The target is a DUF2383 domain-containing protein from Fulvivirga, possibly a single domain of the full protein.

Target sequence: MSSEKKAIKDVLDICHDGIKGYEQAAKDIHNEEFRTIFNRLAQQRKLFIEELKNDMRDRGAELEDTGTIKGYFHRNWLDLKAKFSEKEDTVIIDEARTGEKEALEVYEKAINSDVPRYIKDRLEQQKRLIAGAIEQLNEFEREVTAHHGSSI

The site is largely helical. It mixes charged target residues (K9, D13, D17, D28, E102), small ones (G21, A25, A96) and aromatics (Y72, F73, W77), beside a loop that includes A82 through E88.

The binder is a 70-residue minibinder, and its starting sequence is the first lead: MSEIERLARLILRAVRNGDLERVAREVARRNLDGEDFDRLRRAARKSDARVNFFRFERIFRKIERYAEER

Structure prediction before any mutation:
Amino acid sequence: MSSEKKAIKDVLDICHDGIKGYEQAAKDIHNEEFRTIFNRLAQQRKLFIEELKNDMRDRGAELEDTGTIKGYFHRNWLDLKAKFSEKEDTVIIDEARTGEKEALEVYEKAINSDVPRYIKDRLEQQKRLIAGAIEQLNEFEREVTAHHGSSI
Amino acid sequence: MSEIERLARLILRAVRNGDLERVAREVARRNLDGEDFDRLRRAARKSDARVNFFRFERIFRKIERYAEER
């Protein structure tokens, strides 16, 4: 597999991982506003995948979407329903932030690879939105912490 | 401790410390079939209900990728 196809595959994979992560985070979070944010971010990652697919299709490029592993394994959150998480909201938010920072690393690597310019432009746009998501999580976490009387 | 339980502990340690790439390759070399892979996912999730879900999904996807490449 070419380094270009590998880079794009890695981006698609991290987006799919993000969808599942945010969907689970929305199930586990107690704060209603964060639940809304997490659901929106899951949808954003779905849109990222669609944008890349459309861009490549519009240029006749072959795209292999591997978020639905076909051969050896079947990835199915519903079949492997994990026990409900007992994590505090701050832990869930920190995990999401860590995951988004890791997604930024995948995007940066792909942007610096041999991908065509139209893909690079798309990845830069999506990367900026991921950075915005991190800032949104940081800002809202500070607001939540202030409500707990953070002087202590 | 069974081999599945040992691999699950290895995966959970990798999730906690971020060493996903190396451990994913190690687990993929075990040639697990789909049933054993599903058992491994369940064992790892059950052993640590507080696992970072984002990394958990990522390491299992990496295992699948490396297993497919062999």
């Amino acid at each position: 597999m070419s380094s270009e196809k590998k880079a794009i595959k890695d981006v698609l994979d991290i987006c799919h991982d993000g969808i599942k992560g945010y969907e689970q985070a929305a199930k586990d979070i107690h704060n209603e506003e964060f639940r809304t944010i997490f659901n929106r971010l899951a949808q954003q990652r779905k849109l990222f995948i669609e944008e890349l697919k459309n861009d490549m299709r519009d240029r006749g490029a072959e795209l292999e979407d591997t978020g639905t592993i076909k051969g050896y394994f079947h990835r199915n959150w519903l079949d492997l329903k994990a026990k409900f998480s007992e994590k505090e909201d701050t832990v869930i938010i920190d995990e999401a932030r860590t995951g988004e920072k890791e997604a930024l690393e995948v995007y940066e690597k792909a942007i610096n690879s041999d991908v065509p310019r139209y893909i690079k432009d798309r990845l830069e746009q999506q990367k900026r939105l991921i950075a915005g998501a991190i800032e949104q999580l940081n800002e809202f976490e500070r607001e939540v912490t202030a409500h707990h009387g953070s002087s202590i | 401790m069974s081999e599945i339980e040992r691999l699950a502990r290895l995966i959970l340690r990798a999730v906690r410390n971020g060493d996903l790439e190396r451990v994913a390759r190690e687990v993929a070399r075990r040639n697990l079939d789909g049933e054993d892979f599903d058992r491994l996912r369940r064992a790892a999730r059950k052993s640590d209900a507080r696992v970072n879900f984002f990394r958990f999904e990522r390491i299992f996807r990496k295992i699948e990728r490396y297993a497919e490449e062999r």

All structures and binding outcomes here are computed by a model, and none is measured.

## Round 1: R50->G, F53->R

Binder R50, in a loop, becomes glycine, and F53, in helix 4, becomes arginine. The starting design has no reliable placement on the target, so neither has known partners. The variant's predicted affinity is about maintained. It also lacks a settled pose, leaving no contacts to interpret, and the lead stays.

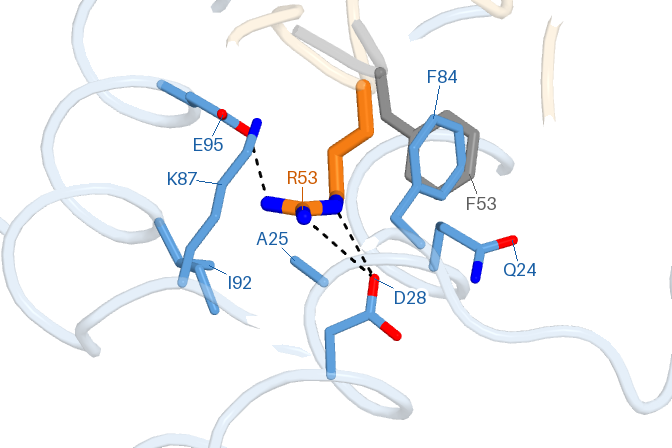
F53->R with target Q24, D28, F84 and K87; in close-ups the old side chain is gray, the new one orange and the target's residues blue. Throughout, dashed lines are the polar contacts of just the one model drawn; the text counts only contacts that most of the models share.

## Round 2: D33->E, A49->I

Two binder loop residues without assigned contacts grow, D33 by a methylene and A49 into a branched hydrophobe. With these mutations, the binder is predicted to bind less strongly. Its placement stays uncertain, so the cost cannot be traced, and both are dropped.

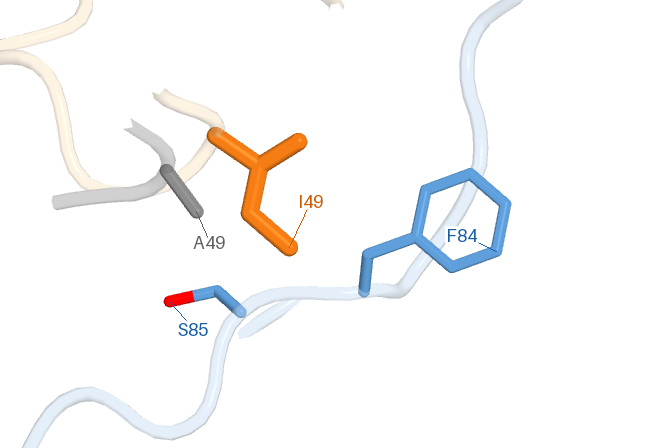
A49->I with target F84 and S85.

## Round 3: E57->D, F60->L

In binder helix 4, E57 shortens and F60 loses its ring; neither has defined partners. The variant is expected to bind less avidly than the current lead and is set aside. No dependable pose emerges. Aspartate favors helices less than glutamate, which might contribute.

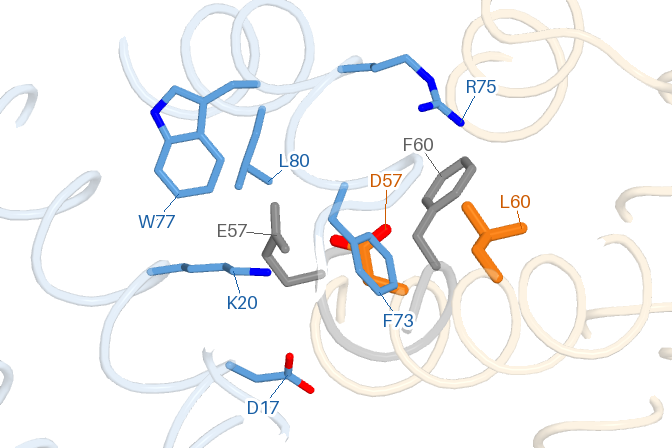
E57->D and F60->L with target D17, K20, F73 and W77.

## Round 4: F53->L

Binder F53, its partners still unknown, alone becomes leucine. Predicted binding is down against the current lead, which stays. Contacts remain unresolved, but this isolated change suggests that leucine's hydrophobicity does not replace what the ring offers.

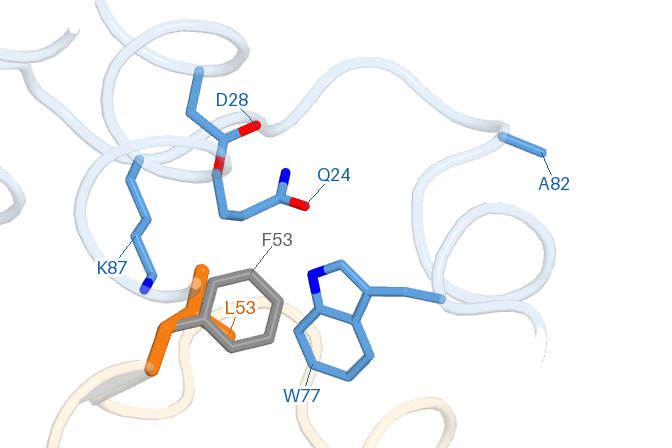
F53->L with target Q24, D28, W77 and K87.

## Round 5: D33->S, E64->V

The binder gives up acids at loop position 33 and helix 4 position 64, neither with established contacts. It is modelled to bind about as before. The pose remains undetermined, and neither mutation is kept.

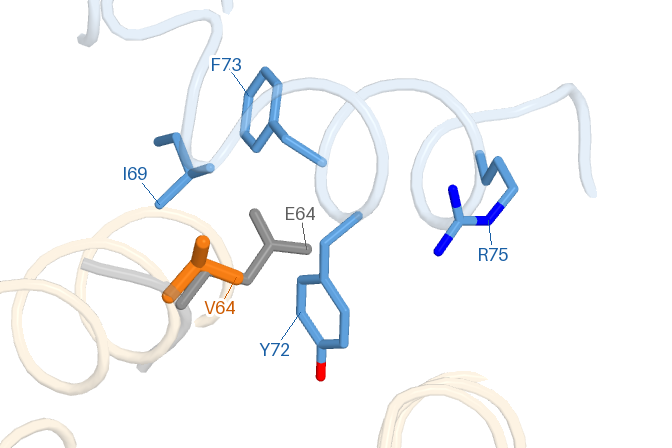
E64->V with target I69, Y72, F73 and R75.

## Round 6: R61->L, E64->W

Charged binder residues one turn apart on helix 4, with no known partners, become hydrophobic. The complex is predicted to hold less tightly than the current lead's, and the pair is discarded. Extra nonpolar surface brings no clear docking here, and contacts offer no explanation.

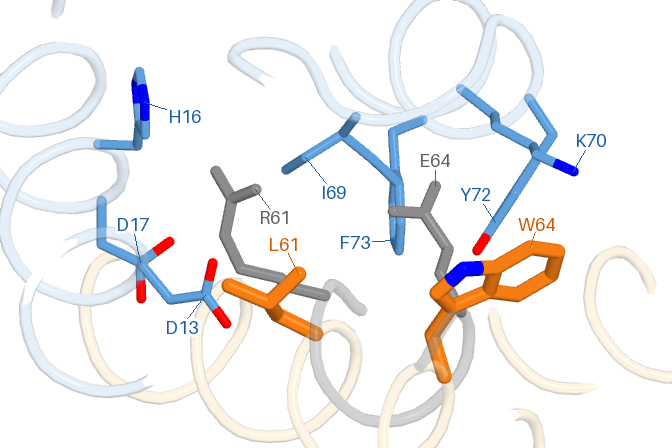
R61->L and E64->W with target D13, D17, I69 and Y72.

## Round 7: D33->N

Binder loop residue D33, without assigned contacts, trades its acid for an amide. Computed affinity is essentially maintained, so the lead is unchanged. N33 only grazes target Y72, and the charge here seems to matter little.

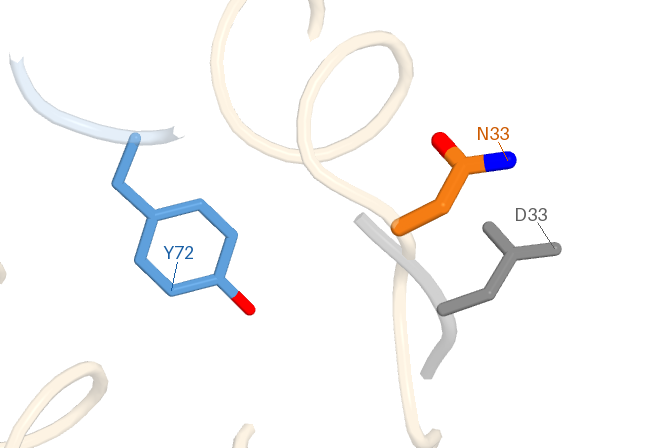
D33->N with target Y72.

## Round 8: N52->K, R65->L

Binder N52, in the loop before helix 4, gains a positive charge, while R65 within that helix loses one. Neither has a defined contact. So edited, the binder is expected to bind less strongly. Without a trustworthy pose the cause is unclear, and the lead stays.

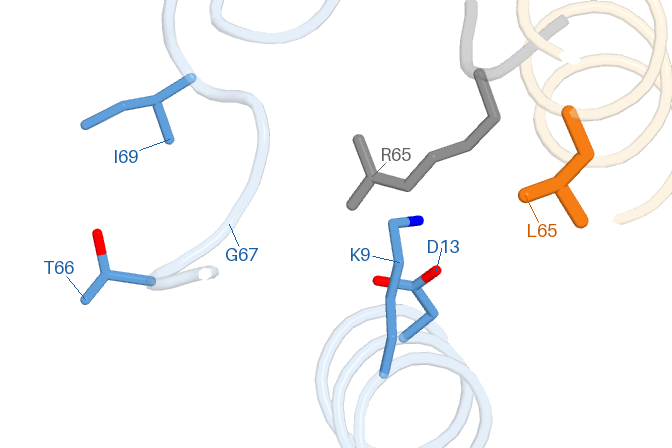
R65->L with target K9, D13 and I69.

## Round 9: R45->L, F53->Y

Binder R45 in helix 3 becomes leucine and F53 gains a hydroxyl; their partners are so far unknown. The variant is predicted to bind more avidly and becomes the current lead.

A defined pose appears. L45 rests against target A82 and F84. Y53 lies against target Q24, A25, D28, F84, K87 and I92, and hydrogen-bonds to D28. Leucine plausibly suits the nonpolar loop patch, while tyrosine keeps the ring and adds a polar anchor. Their separate contributions are unknown.

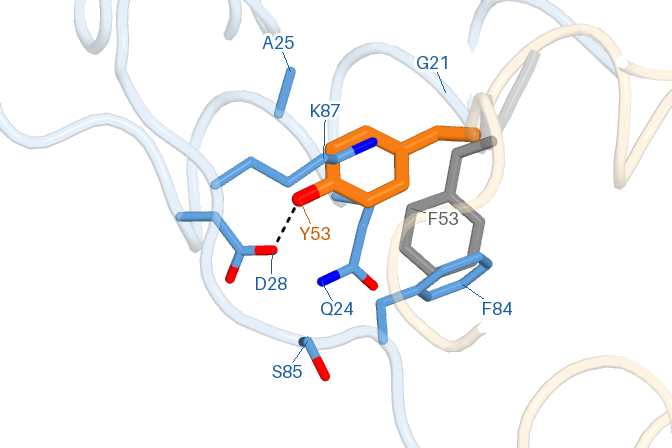
F53->Y with target Q24, A25, D28, F84 and K87.

## Round 10: Y53->G, R55->F

In binder helix 4, Y53 packs around target A25 and F84 and bonds to D28, while R55 forms a salt bridge with target E102. They become glycine and phenylalanine. Predicted binding is sharply down, and the lead stays. The pose dissolves, probably because ring packing, hydrogen bond and charge pair all go together. Glycine may also loosen the helix.

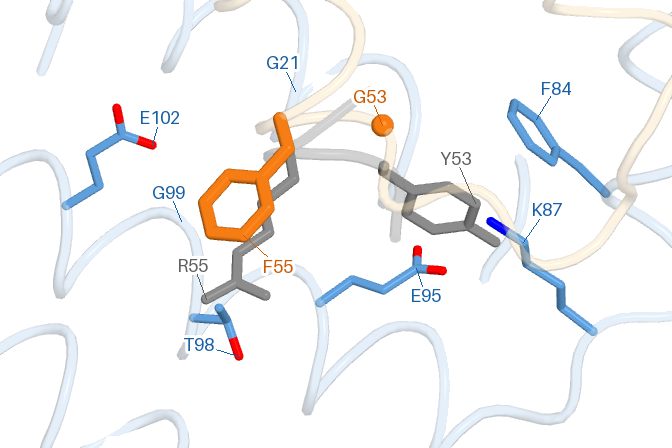
Y53->G and R55->F with target F84, K87, E95 and E102.

## Round 11: R42->Q, R70->K

Binder R42 in helix 3 just brushes target L80, and the terminal R70 has no lasting contact. With glutamine and lysine there, the binder is modelled to bind far less readily. It loses its defined placement and is dropped. Such marginal contacts do not explain so large a fall.

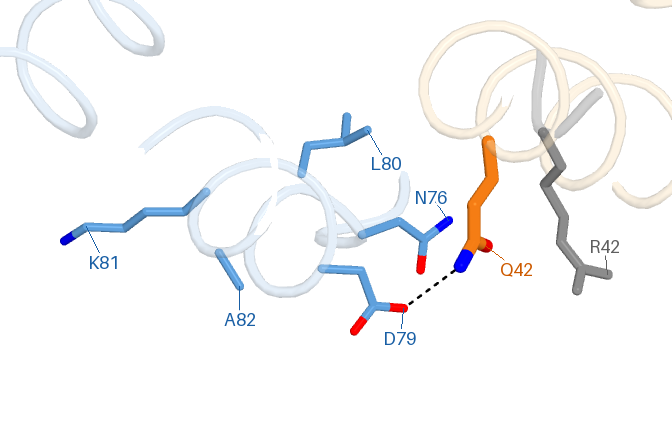
R42->Q with target N76, L80 and A82.

## Round 12: N52->Y, E68->I

Binder loop residue N52 lies against target E95, and E68 in helix 4 is barely in reach of target K9. Both become more hydrophobic. The complex is predicted to be much less tight, and the lead stays. No reliable pose survives. Tyrosine may crowd the loop, or the acid may matter near K9.

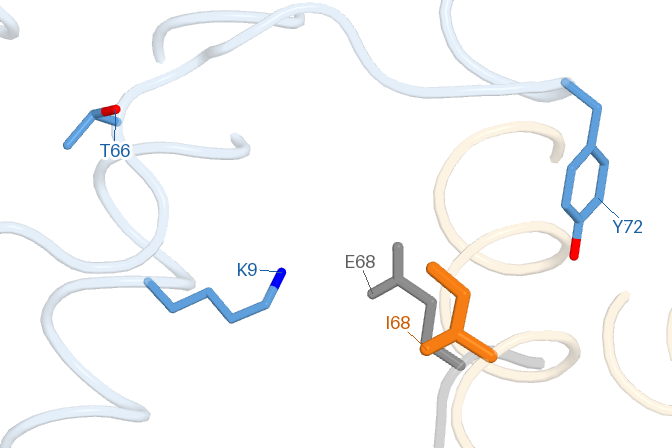
E68->I with target K9, T66 and Y72.

## Round 13: A49->P, E64->V

Binder loop residue A49 touches target F84 and S85, with a backbone-to-backbone hydrogen bond to S85. E64 meets target F73 and forms a salt bridge with R75. With proline and valine, predicted affinity decreases, so the pair is not kept. The pose becomes uncertain. Losing the salt bridge is a possible cause, but the proline's effect is not separable.

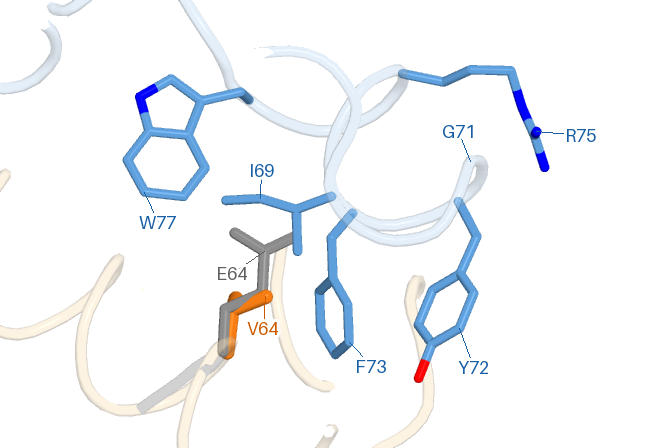
E64->V with target I69, Y72, F73 and R75.

## Round 14: F54->K, E68->D

Binder F54 in helix 4 nestles against target G18, G21, Y22, E95 and A96, while E68 skims target K9. Given lysine and aspartate, the binder is expected to bind far less strongly. The pose is lost and the lead stays. The small target residues probably leave a hollow that suits a flat ring better than a charged chain, though E68->D may contribute.

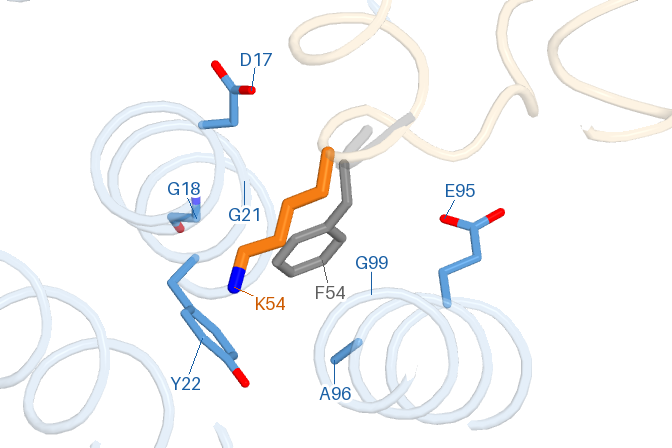
F54->K, laid onto the earlier design's pose, with target G18, G21, Y22 and A96.

## Round 15: A49->L, F54->M

Binder A49, beside target F84 and S85, becomes leucine, and F54, over target G21 and A96, becomes methionine. The variant is predicted to bind far less avidly than the current lead, which stays. It has no stable placement. Flexible methionine may fill the hollow poorly, and bulk at 49 may crowd the loop, consistent with round 2.

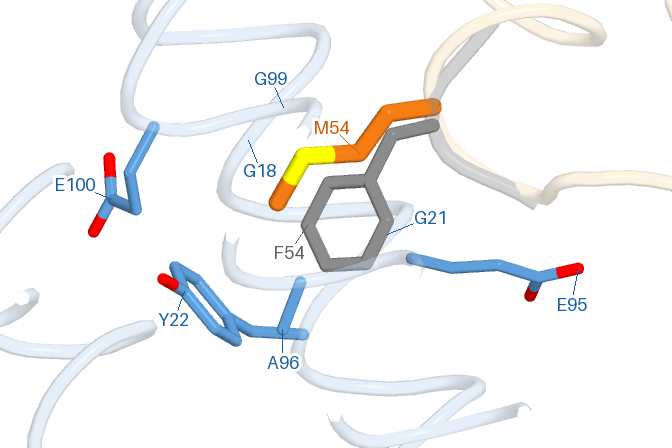
F54->M with target G18, G21, Y22 and A96.

## Round 16: E57->F

Binder E57 in helix 4 lies against target D17 and K20, and alone becomes phenylalanine. Predicted binding is up by a large margin, making this the current lead.

F57 packs against target K20, G21, Q24, W77 and F84, and the pose shifts. Binder F56 reaches target W77, R58 forms a salt bridge with target D17, and D38 trades its contact with target L80 for a hydrogen bond to N76. Binder F54 leaves target G18, and R61 leaves target H16. The likely explanation is that a ring joins the target's aromatic patch while an acid is removed from beside D17.

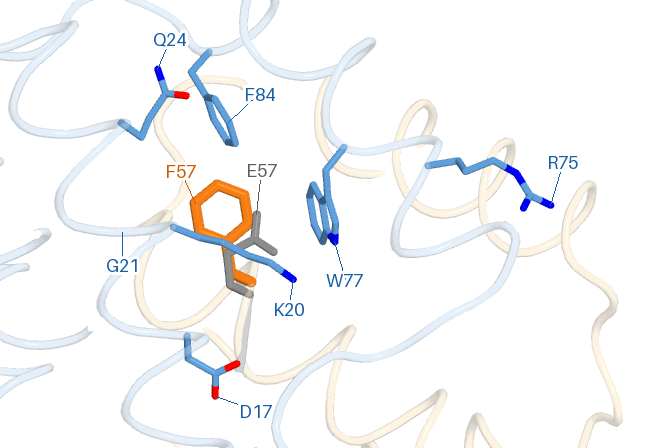
E57->F with target D17, K20, G21, W77 and F84.

## Round 17: A49->P, A67->K

Binder A49 touches target S85 and shares a backbone hydrogen bond with it; A67 in helix 4 has no persistent contact. With proline and lysine, the binder is modelled to bind more readily, and both carry forward.

P49 keeps the S85 contacts, and K67 stays off the interface. Binder R65 gains target I69, while the D38 bond to target N76 and F60's contact with target W77 disappear. Proline may steady the loop, but neither mutation is isolated. The contrast with round 13 could reflect either the partner mutation or the shifted pose.

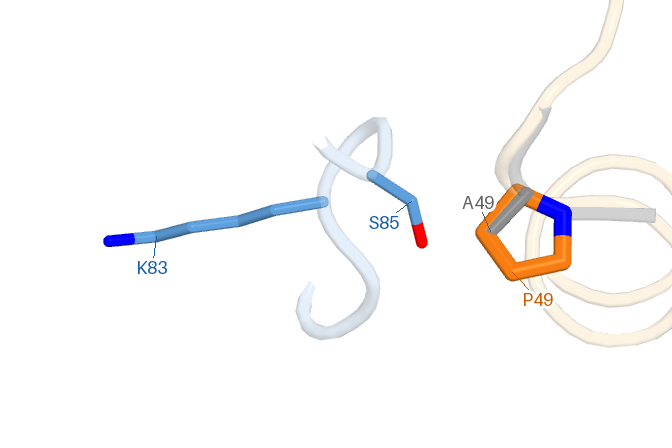
A49->P with target K83 and S85.

## Round 18: D33->S, E64->V

Binder D33 has no steady partner, while E64 now hydrogen-bonds to target T68 and rests on I69 and Y72. With serine and valine, the complex is predicted to hold about as tightly, and the lead stays.

S33 remains off the interface, and V64 packs against target I69 and F73. Binder R41 gains target L80, E68 pairs with target K9, and F57 exchanges target Q24 for D17, while R58 loses its D17 contact and salt bridge. Gains and losses appear to cancel.

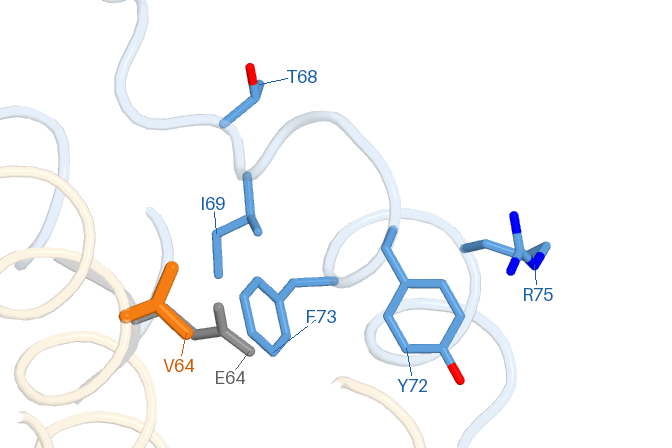
E64->V with target T68, I69, Y72 and F73.

## What the target wants

The best design is the round 17 lead, carrying R45->L, A49->P, F53->Y, E57->F and A67->K. Its predicted binding is far stronger than the start's, with a confidently modelled interface.

Final sequence: MSEIERLARLILRAVRNGDLERVAREVARRNLDGEDFDRLRRAALKSDPRVNYFRFFRIFRKIERYKEER

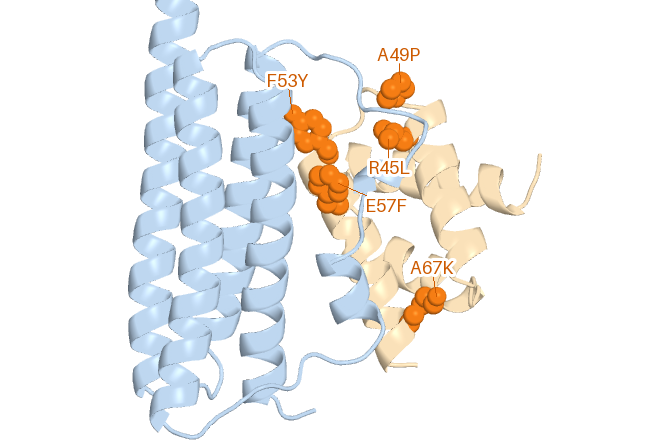
The final complex, with the target pale blue, the binder pale orange and side chains that differ from the start as orange spheres.

The predictions favor an aromatic cluster on binder helix 4. F57, against target G21, W77 and F84, has the clearest support from a single mutation. Y53 adds packing and a hydrogen bond to target D28, and F54 covers the small residues G21, A25 and A96 of the target. Binder L45, V51 and F56 also gather around target F84, while a compact residue at 49 accompanies backbone bonding to target S85.

Around this core, the model pairs binder arginines with target acids: R50 with E88, R55 with E102, R58 with D17 and E102, R61 with D13 and D17, and R65 with D13, despite the nearby like charge of target K9. These pairs are not tested individually. Binder E64 and E68 hydrogen-bond to target T68, although valine at 64 seems tolerable in the final pose, and position 33 appears to contribute little.

The predictions disfavor an acid at 57 and leucine at 53. With less certainty, since the mutations come in pairs, they also disfavor glycine at 53, loss of the ring at 54, bulky hydrophobes at 49, larger residues at 52, and hydrophobic replacements for the arginines at 55, 61 and 65.